The target was a DUF2750 domain-containing protein from Eubacteriales.

Target sequence: MSKQTPKQQSLCNNKFDGLMNAAPHKRYKSFTVTVADWESVWLDCDPNQPLPDEGVISVWPEEMFAAAVCMDKPFFKMDVRDFCDLLEAHPDATIHVFPNGKNWTDTAAEDLLEDVLEELDRVE

Starting nanobody: QLQLVESGGGLVQAGGSMRLSCAASRNTIDSVVGWHRQAPGKQRELVAKILFGYTYYADSVKGRFTISRDNTKNTVYLQMNSLKVEDTAVYYCAAYVLNESKLYWGQGTQVTVSS

Backbone model:
Amino acid sequence: MSKQTPKQQSLCNNKFDGLMNAAPHKRYKSFTVTVADWESVWLDCDPNQPLPDEGVISVWPEEMFAAAVCMDKPFFKMDVRDFCDLLEAHPDATIHVFPNGKNWTDTAAEDLLEDVLEELDRVE
Amino acid sequence: QLQLVESGGGLVQAGGSMRLSCAASRNTIDSVVGWHRQAPGKQRELVAKILFGYTYYADSVKGRFTISRDNTKNTVYLQMNSLKVEDTAVYYCAAYVLNESKLYWGQGTQVTVSS
């Protein structure tokens, strides 16, 4: 993010608090729409490392959400199309979509892939 | 560059209270600010963090510790109540600056809780 004025900081604060307090299904929908629009995904696994066989991947639509939840633990940025390739390669992997420190949507990678591809088709 | 300076540590009796301060060299509105602690022989652990209205507390401190922020003073506080001997540690302030994608650390302040 670039340096922000006080008004821009207020709008980021409202968006952040609104989504962090939203129900998991609303955060799920926000995730699929946002990653299709901005073409980036934030996740807690290193894209340059093999996935553990039964590992869980957490994902966020923007840096500020990943940073708020992870902070001092590693998190990574991935292009949305590379993310779709990752999901396709691991269809049974469990994805925790948009954790807020309390809850998340728990989905299989193949189901998330379908929803992300649908949103990519909508914006293209 | 962001500089973080912790203060307020010291010796306190179990059951007592103490407030730590983390003074930043510039505002931290665009940062996730947190307190970590490291007890002798243990790994550093997150205690509490704050970004906008979001706060998080480790289970071991929930209900006893409160993080807060005063943006006019570029300072983040950790109010520690009902202190236990196991809270003895060096407490570090950290800030993850969103527009830099970079984590900064302070030098730490010792908290010692005597029984």
């Amino acid at each position: 993010m670039s340096k922000q004025t006080p008004k821009q900081q207020s709008l980021c604060n409202n968006k952040f608090d609104g989504l962090m307090n939203a129900a998991p299904h609303k955060r799920y929908k926000s995730f699929t729409v946002t990653v299709a629009d901005w073409e980036s995904v934030w996740l807690d696994c290193d894209p340059n490392q093999p996935l553990p066989d039964e590992g869980v991947i957490s994902v966020w639509p923007e840096e500020m959400f990943a940073a708020a939840v992870c902070m001092d633990k590693p998190f990574f940025k991935m292009d949305v199309r590379d993310f779709c390739d990752l999901l396709e390669a691991h269809p049974d992997a469990t994805i925790h979509v948009f954790p807020n420190g309390k809850n998340w949507t728990d989905t299989a990678a193949e189901d998330l892939l379908e929803d992300v591809l649908e949103e990519l088709d909508r914006v293209e | 560059q962001l500089q973080l300076v912790e203060s307020g540590g010291g010796l306190v009796q179990a059951g007592g209270s103490m407030r730590l301060s983390c003074a930043a060299s510039r505002n931290t509105i665009d940062s996730v600010v947190g307190w970590h602690r490291q007890a002798p022989g243990k790994q550093r652990e997150l205690v509490a963090k704050i970004l906008f209205g979001y706060t998080y507390y480790a289970d071991s401190v929930k209900g006893r510790f409160t993080i807060s922020r005063d943006n006019t003073k570029n300072t983040v506080y950790l109010q520690m109540n009902s202190l236990k001997v196991e809270d003895t540690a060096v407490y570090y302030c950290a800030a993850y600056v969103l527009n830099e994608s970079k984590l900064y650390w302070g030098q730490g302040t010792q908290v010692t809780v005597s029984s």

All structures and effects of edits described here were computed predictions, not measurements.

S101V, in the nanobody's CDR3 (numbered sequentially along the chain), was predicted to diminish binding sharply. S101 had hydrogen-bonded to target E63, and with valine the complex could not be modelled reliably. Valine has no hydroxyl to offer a carboxylate, so losing that bond was a plausible cause.

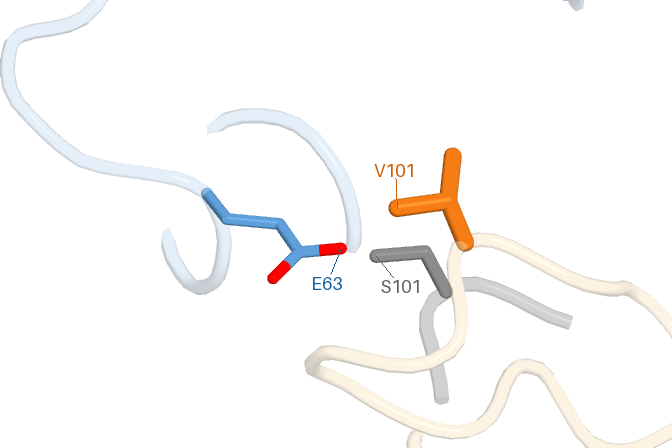
S101V beside target E63, with the old side chain in gray, the new one in orange and the target in blue. Only one of the repeated predictions is pictured each time, with dashes for its possible hydrogen bonds; the text goes by what most predictions agree on, which may be fewer bonds.

V33F, F52Y and Y54M together were predicted to diminish binding. In CDR1, V33 had only grazed target M71, and F33 found no consistent partner. In CDR2, Y52 kept target N13 and F16 and added C12, while M54 kept target F16 and M20 but lost A68. A flexible methionine may have covered that patch less well than a ring, though the variant could not separate the edits.

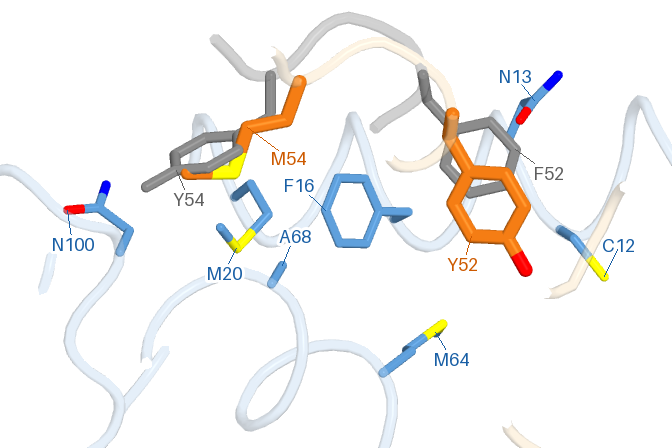
Y54M and F52Y with target C12, N13, F16, M20 and A68.

F52T was also expected to diminish binding. F52 had rested against target N13 and F16; threonine kept N13 and hydrogen-bonded to target D17 but lost F16. Elsewhere, binder K49 gained packing against target A68, and binder I29 left target Q9. The new polar bond apparently did not make up for the aromatic contact.

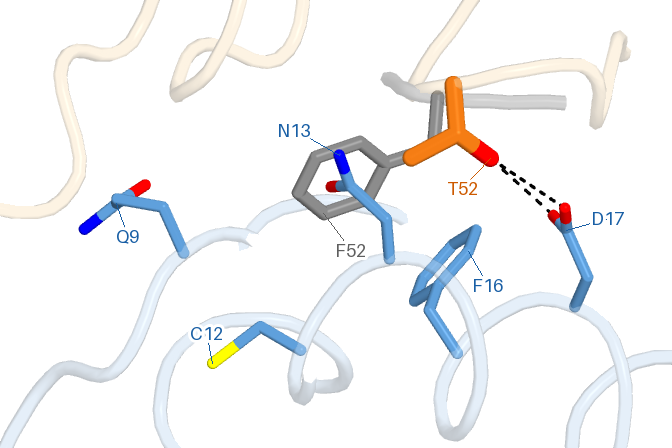
F52T with target Q9, C12, N13, F16 and D17.

With L103I in CDR3, predicted binding diminished. Leucine had lain against target D72, whereas isoleucine made no lasting contact. The two are the same size, so branching nearer the backbone probably left isoleucine the wrong shape to reach.

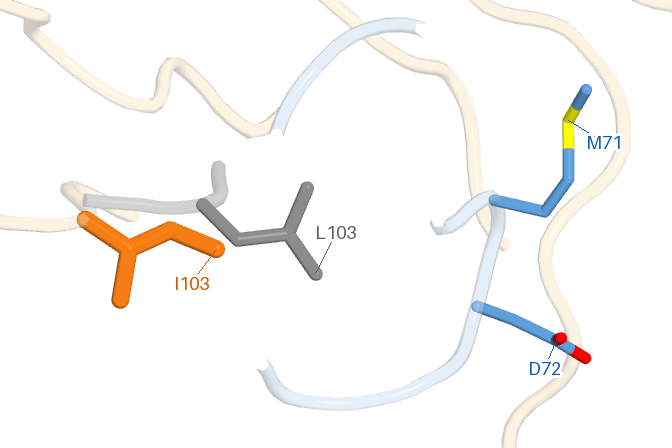
L103I near target M71 and D72.

F52Y alone was predicted to boost binding greatly, and it replaced the start as the best design so far. Tyrosine preserved the ring contacts with target N13 and F16 and extended to C12, perhaps through the added reach of its hydroxyl. This suggested that the earlier combination had suffered from V33F, Y54M or both.

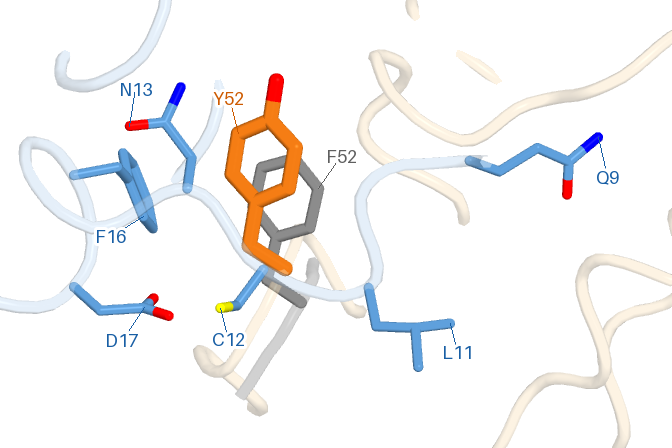
F52Y among target Q9, L11, C12, N13, F16 and D17.

Adding Y56D in CDR2 boosted predicted binding further, and the edit was carried forward. Neither the tyrosine nor the aspartate touched the target consistently, so the contacts did not explain the gain.

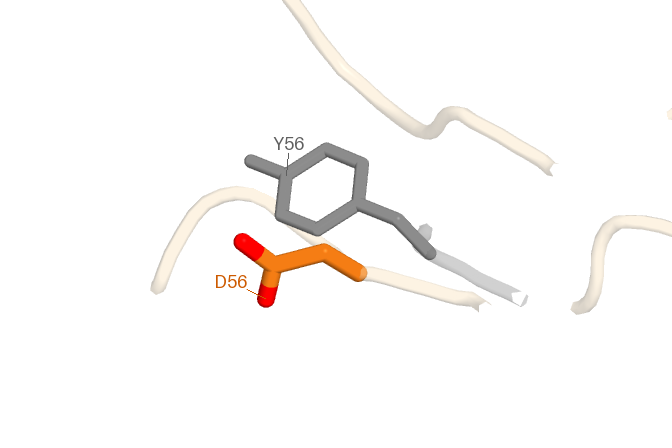
Y56D, with no target residue close enough to be drawn.

Y96I in CDR3 was predicted to diminish binding. Y96 had hydrogen-bonded to target E63 while lying against E63, A67 and F75. Isoleucine kept F75 and picked up target M71 but gave up E63 and A67. Tyrosine probably suited this spot because its ring could cover nonpolar surface while its hydroxyl met the acid.

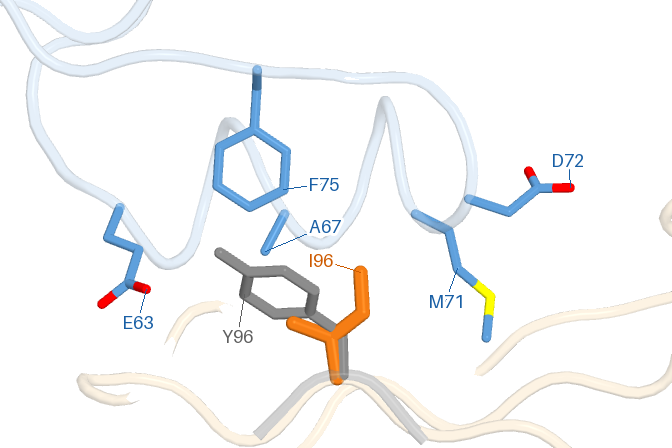
Y96I with target E63, A67, M71, D72 and F75.

The variant combining K49F, Y52A and S101F was expected to diminish binding severely, and it gave no dependable model of the complex. K49 had hydrogen-bonded to the backbone of target A68 and V69 and leaned on M71. Lysine suits such a helix end, where backbone carbonyls are exposed, and phenylalanine could replace neither those bonds nor the one from S101 to target E63. Alanine also removed the Y52 ring, which in the best design so far touched target N13 and F16. Any of these losses could have contributed.

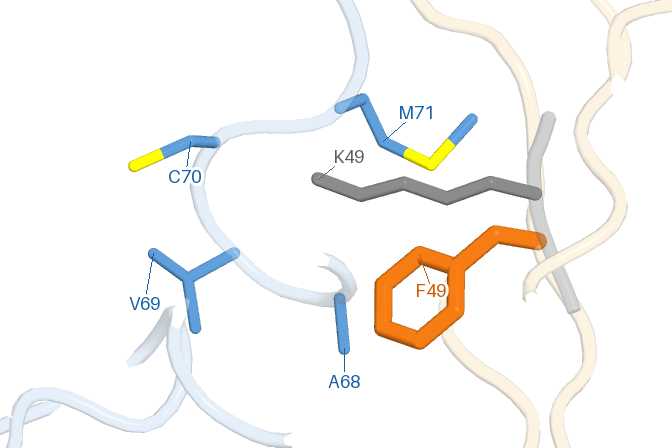
K49F beside target A68, V69, C70 and M71.

Y54W, V97D and E100D were together predicted to boost binding, and all three entered the best design so far. W54 presented a larger ring to the same nonpolar target residues that Y54 had covered: F16, M20 and A68. Binder positions 97 and 100 in CDR3 had no stable contact before or after, so no new partner accounted for the improvement.

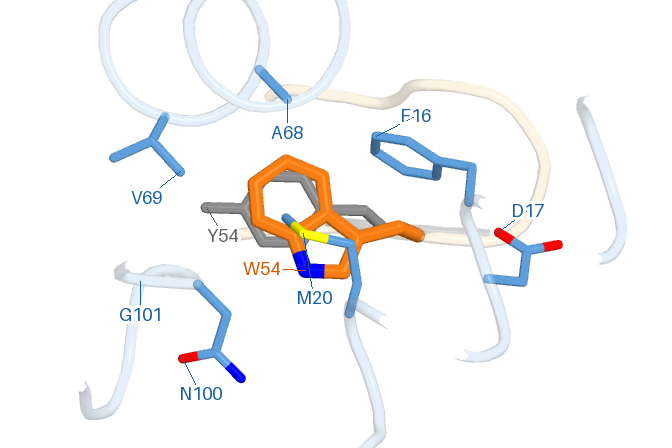
Y54W with target F16, D17, M20, A68 and V69.

Reverting with W54Y left predicted binding about the same, and W54 stayed. Either ring covered target F16, M20 and A68. Since this variant retained both CDR3 aspartates, the preceding gain more likely came from V97D, E100D or the pair, for reasons the contacts did not reveal.

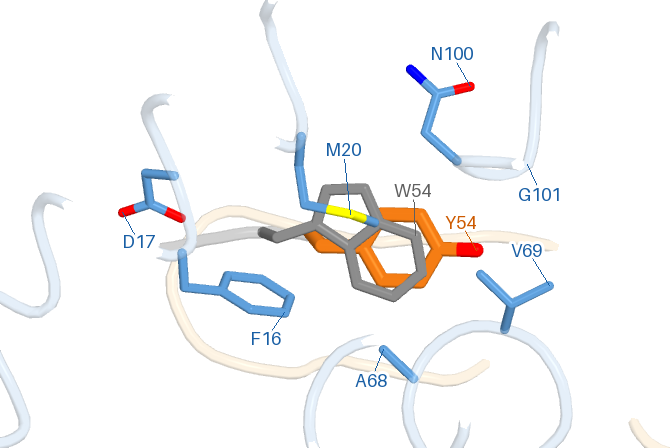
W54Y with target F16, D17, M20, A68 and V69.

A large drop in binding was predicted for V32Y, W54L and A94M together, and the nanobody could not be placed with confidence. V32 in CDR1 had nestled against target A67, A68 and M71, and A94 had just brushed M71, so bigger side chains may have crowded that surface. Leucine also took away the ring over target F16, M20 and A68. The blame could not be assigned to one edit.

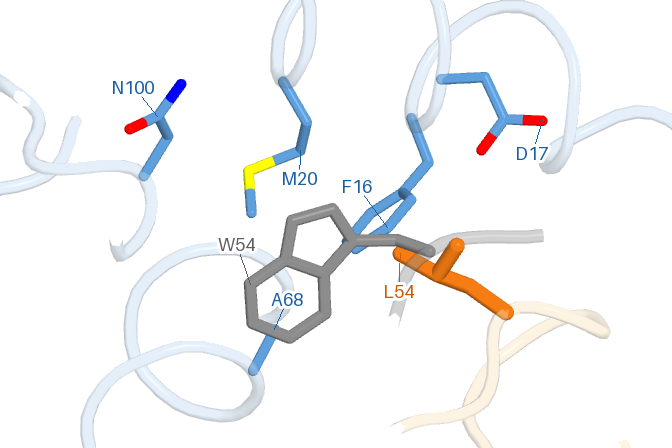
W54L with target F16, D17, M20, A68 and N100.

G53S in CDR2 made little difference to predicted binding and was not kept. Glycine had hydrogen-bonded to target D17 through its backbone, and serine bonded to the same residue. There seemed to be room for a small polar side chain but no advantage in it.

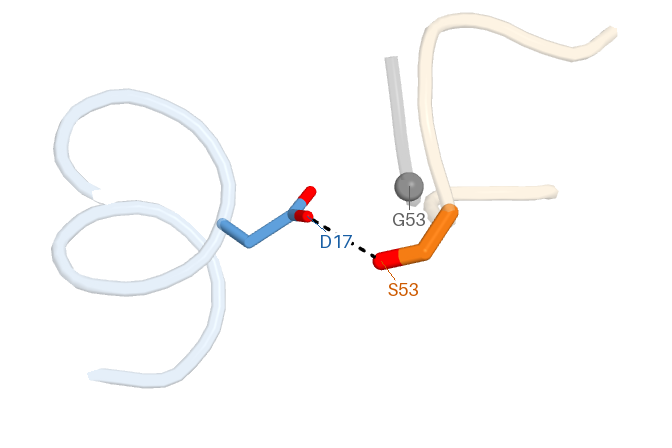
G53S beside target D17.

Predicted binding also held steady with I29N in CDR1. I29 had no persistent contact in the best design so far, and asparagine only skimmed target Q9, as might be expected at the rim of an interface. Binder W105 gained a contact with target D72 without evident benefit, and I29 remained.

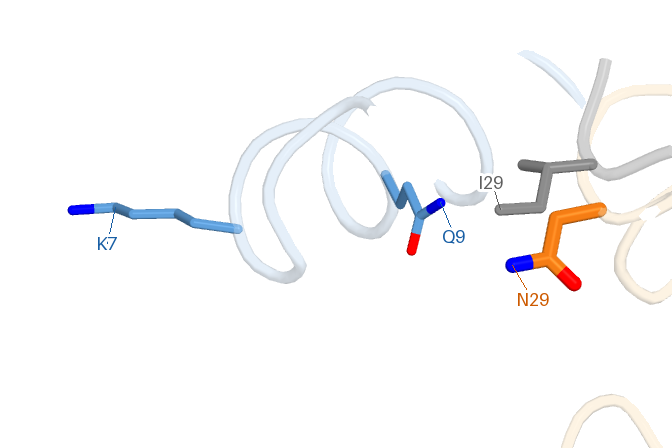
I29N near target K7 and Q9.

L51F in CDR2 was predicted to leave binding essentially unchanged. Leucine had sat against target F16, and phenylalanine reached both F16 and M64. This nonpolar patch appeared to accept either side chain, but the extra contact brought no clear gain, so leucine was retained.

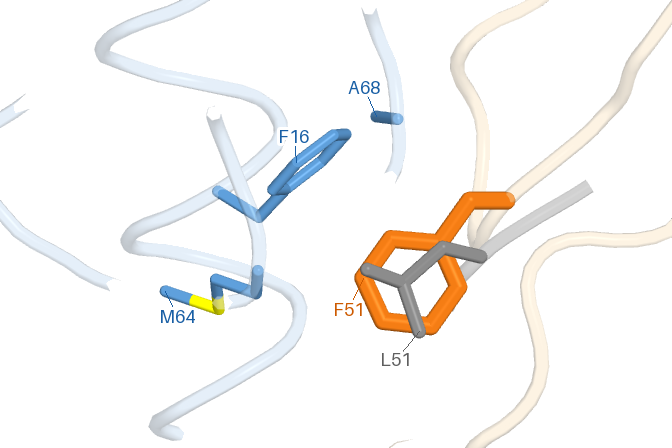
L51F with target F16, M64 and A68.

L98H in CDR3 diminished predicted binding. Leucine had fitted against target E63 and M64, which histidine hardly reached. Binder L51 and Y52 gained contacts with target M64, as did binder L103 with target M71, but these did not compensate. A flat, polar imidazole was probably a poorer match than leucine for methionine and the carbon stem of glutamate.

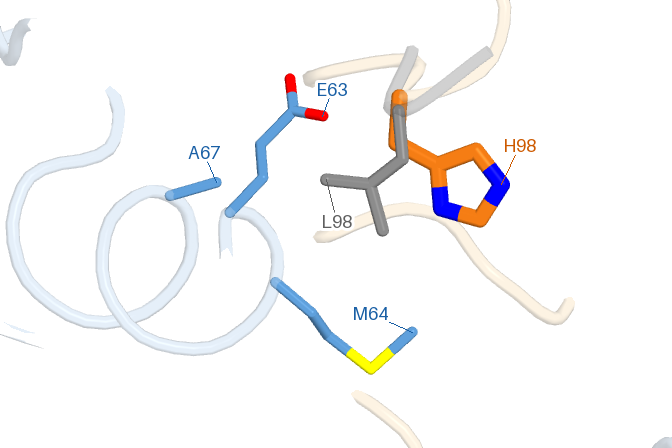
L98H with target E63, M64 and A67.

I29L had no appreciable effect on predicted binding and was set aside. Neither isomer engaged the target steadily, and a contact between binder W105 and target D72 again appeared without improving the outcome.

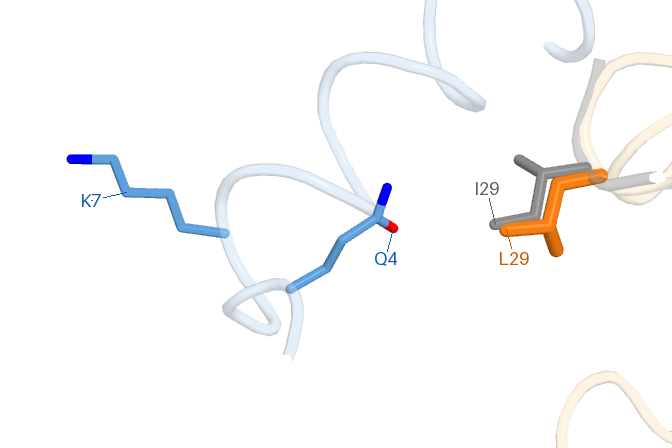
I29L near target Q4 and K7.

I29A, D30N and D56N together left expected binding much as it was, and none was carried forward. A29 only grazed target S10, binder position 30 had no regular partner either way, and N56 brushed target G101 as D56 had in the best design so far. Unless the edits offset each other, the negative charge at position 56 was not essential to the earlier gain there.

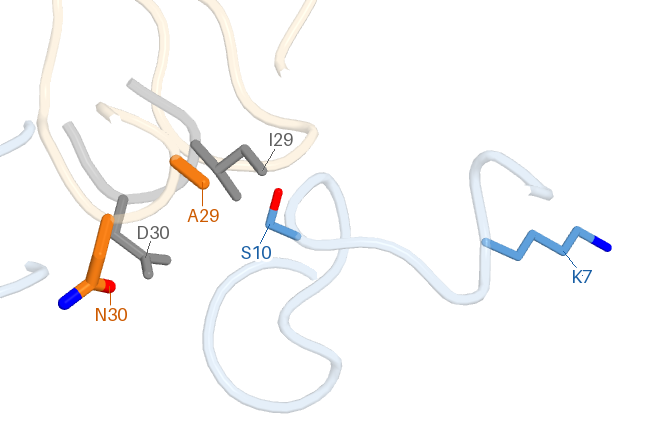
I29A and D30N near target K7 and S10.

The best design overall carried F52Y, Y54W, Y56D, V97D and E100D. It was predicted to bind far better than the start, with a confidently modelled interface.

Final sequence: QLQLVESGGGLVQAGGSMRLSCAASRNTIDSVVGWHRQAPGKQRELVAKILYGWTDYADSVKGRFTISRDNTKNTVYLQMNSLKVEDTAVYYCAAYDLNDSKLYWGQGTQVTVSS

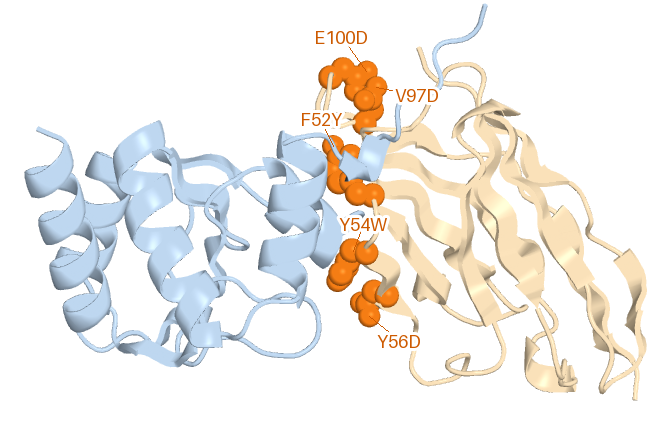
The whole final complex, with the target in pale blue, the binder in pale orange and the side chains that differ from the start as orange spheres.

Against this target, the predictions favored aromatic CDR2 residues around target F16: tyrosine at binder position 52, and tryptophan or tyrosine at 54 to cover target M20 and A68 as well. Beside them, position 51 accepted leucine or phenylalanine, and 53 accepted glycine or serine for the bond to target D17. In CDR3, they favored the hydroxyls of Y96 and S101 for target E63, with L98 against target E63 and M64 and L103 against target D72.

The modelled interface also rested on binder V32, K49 and framework H36 around target M71, with K49 bonding to the target backbone and H36 to target D72. Support for those choices was thinner, since V32 and K49 were edited only in combinations and H36 never was. Away from the main contacts, the predictions favored aspartate over tyrosine at binder position 56 and, tentatively, aspartate at 97, 100 or both, while position 29 was tolerant. The changes to avoid were removing the ring at 52, putting aliphatic residues at 96 or 101, and swapping L98 for histidine or L103 for isoleucine. Less certainly, the predictions also disfavored a nonaromatic residue at 54, losing the lysine at 49, and added bulk at 32, 33 or 94.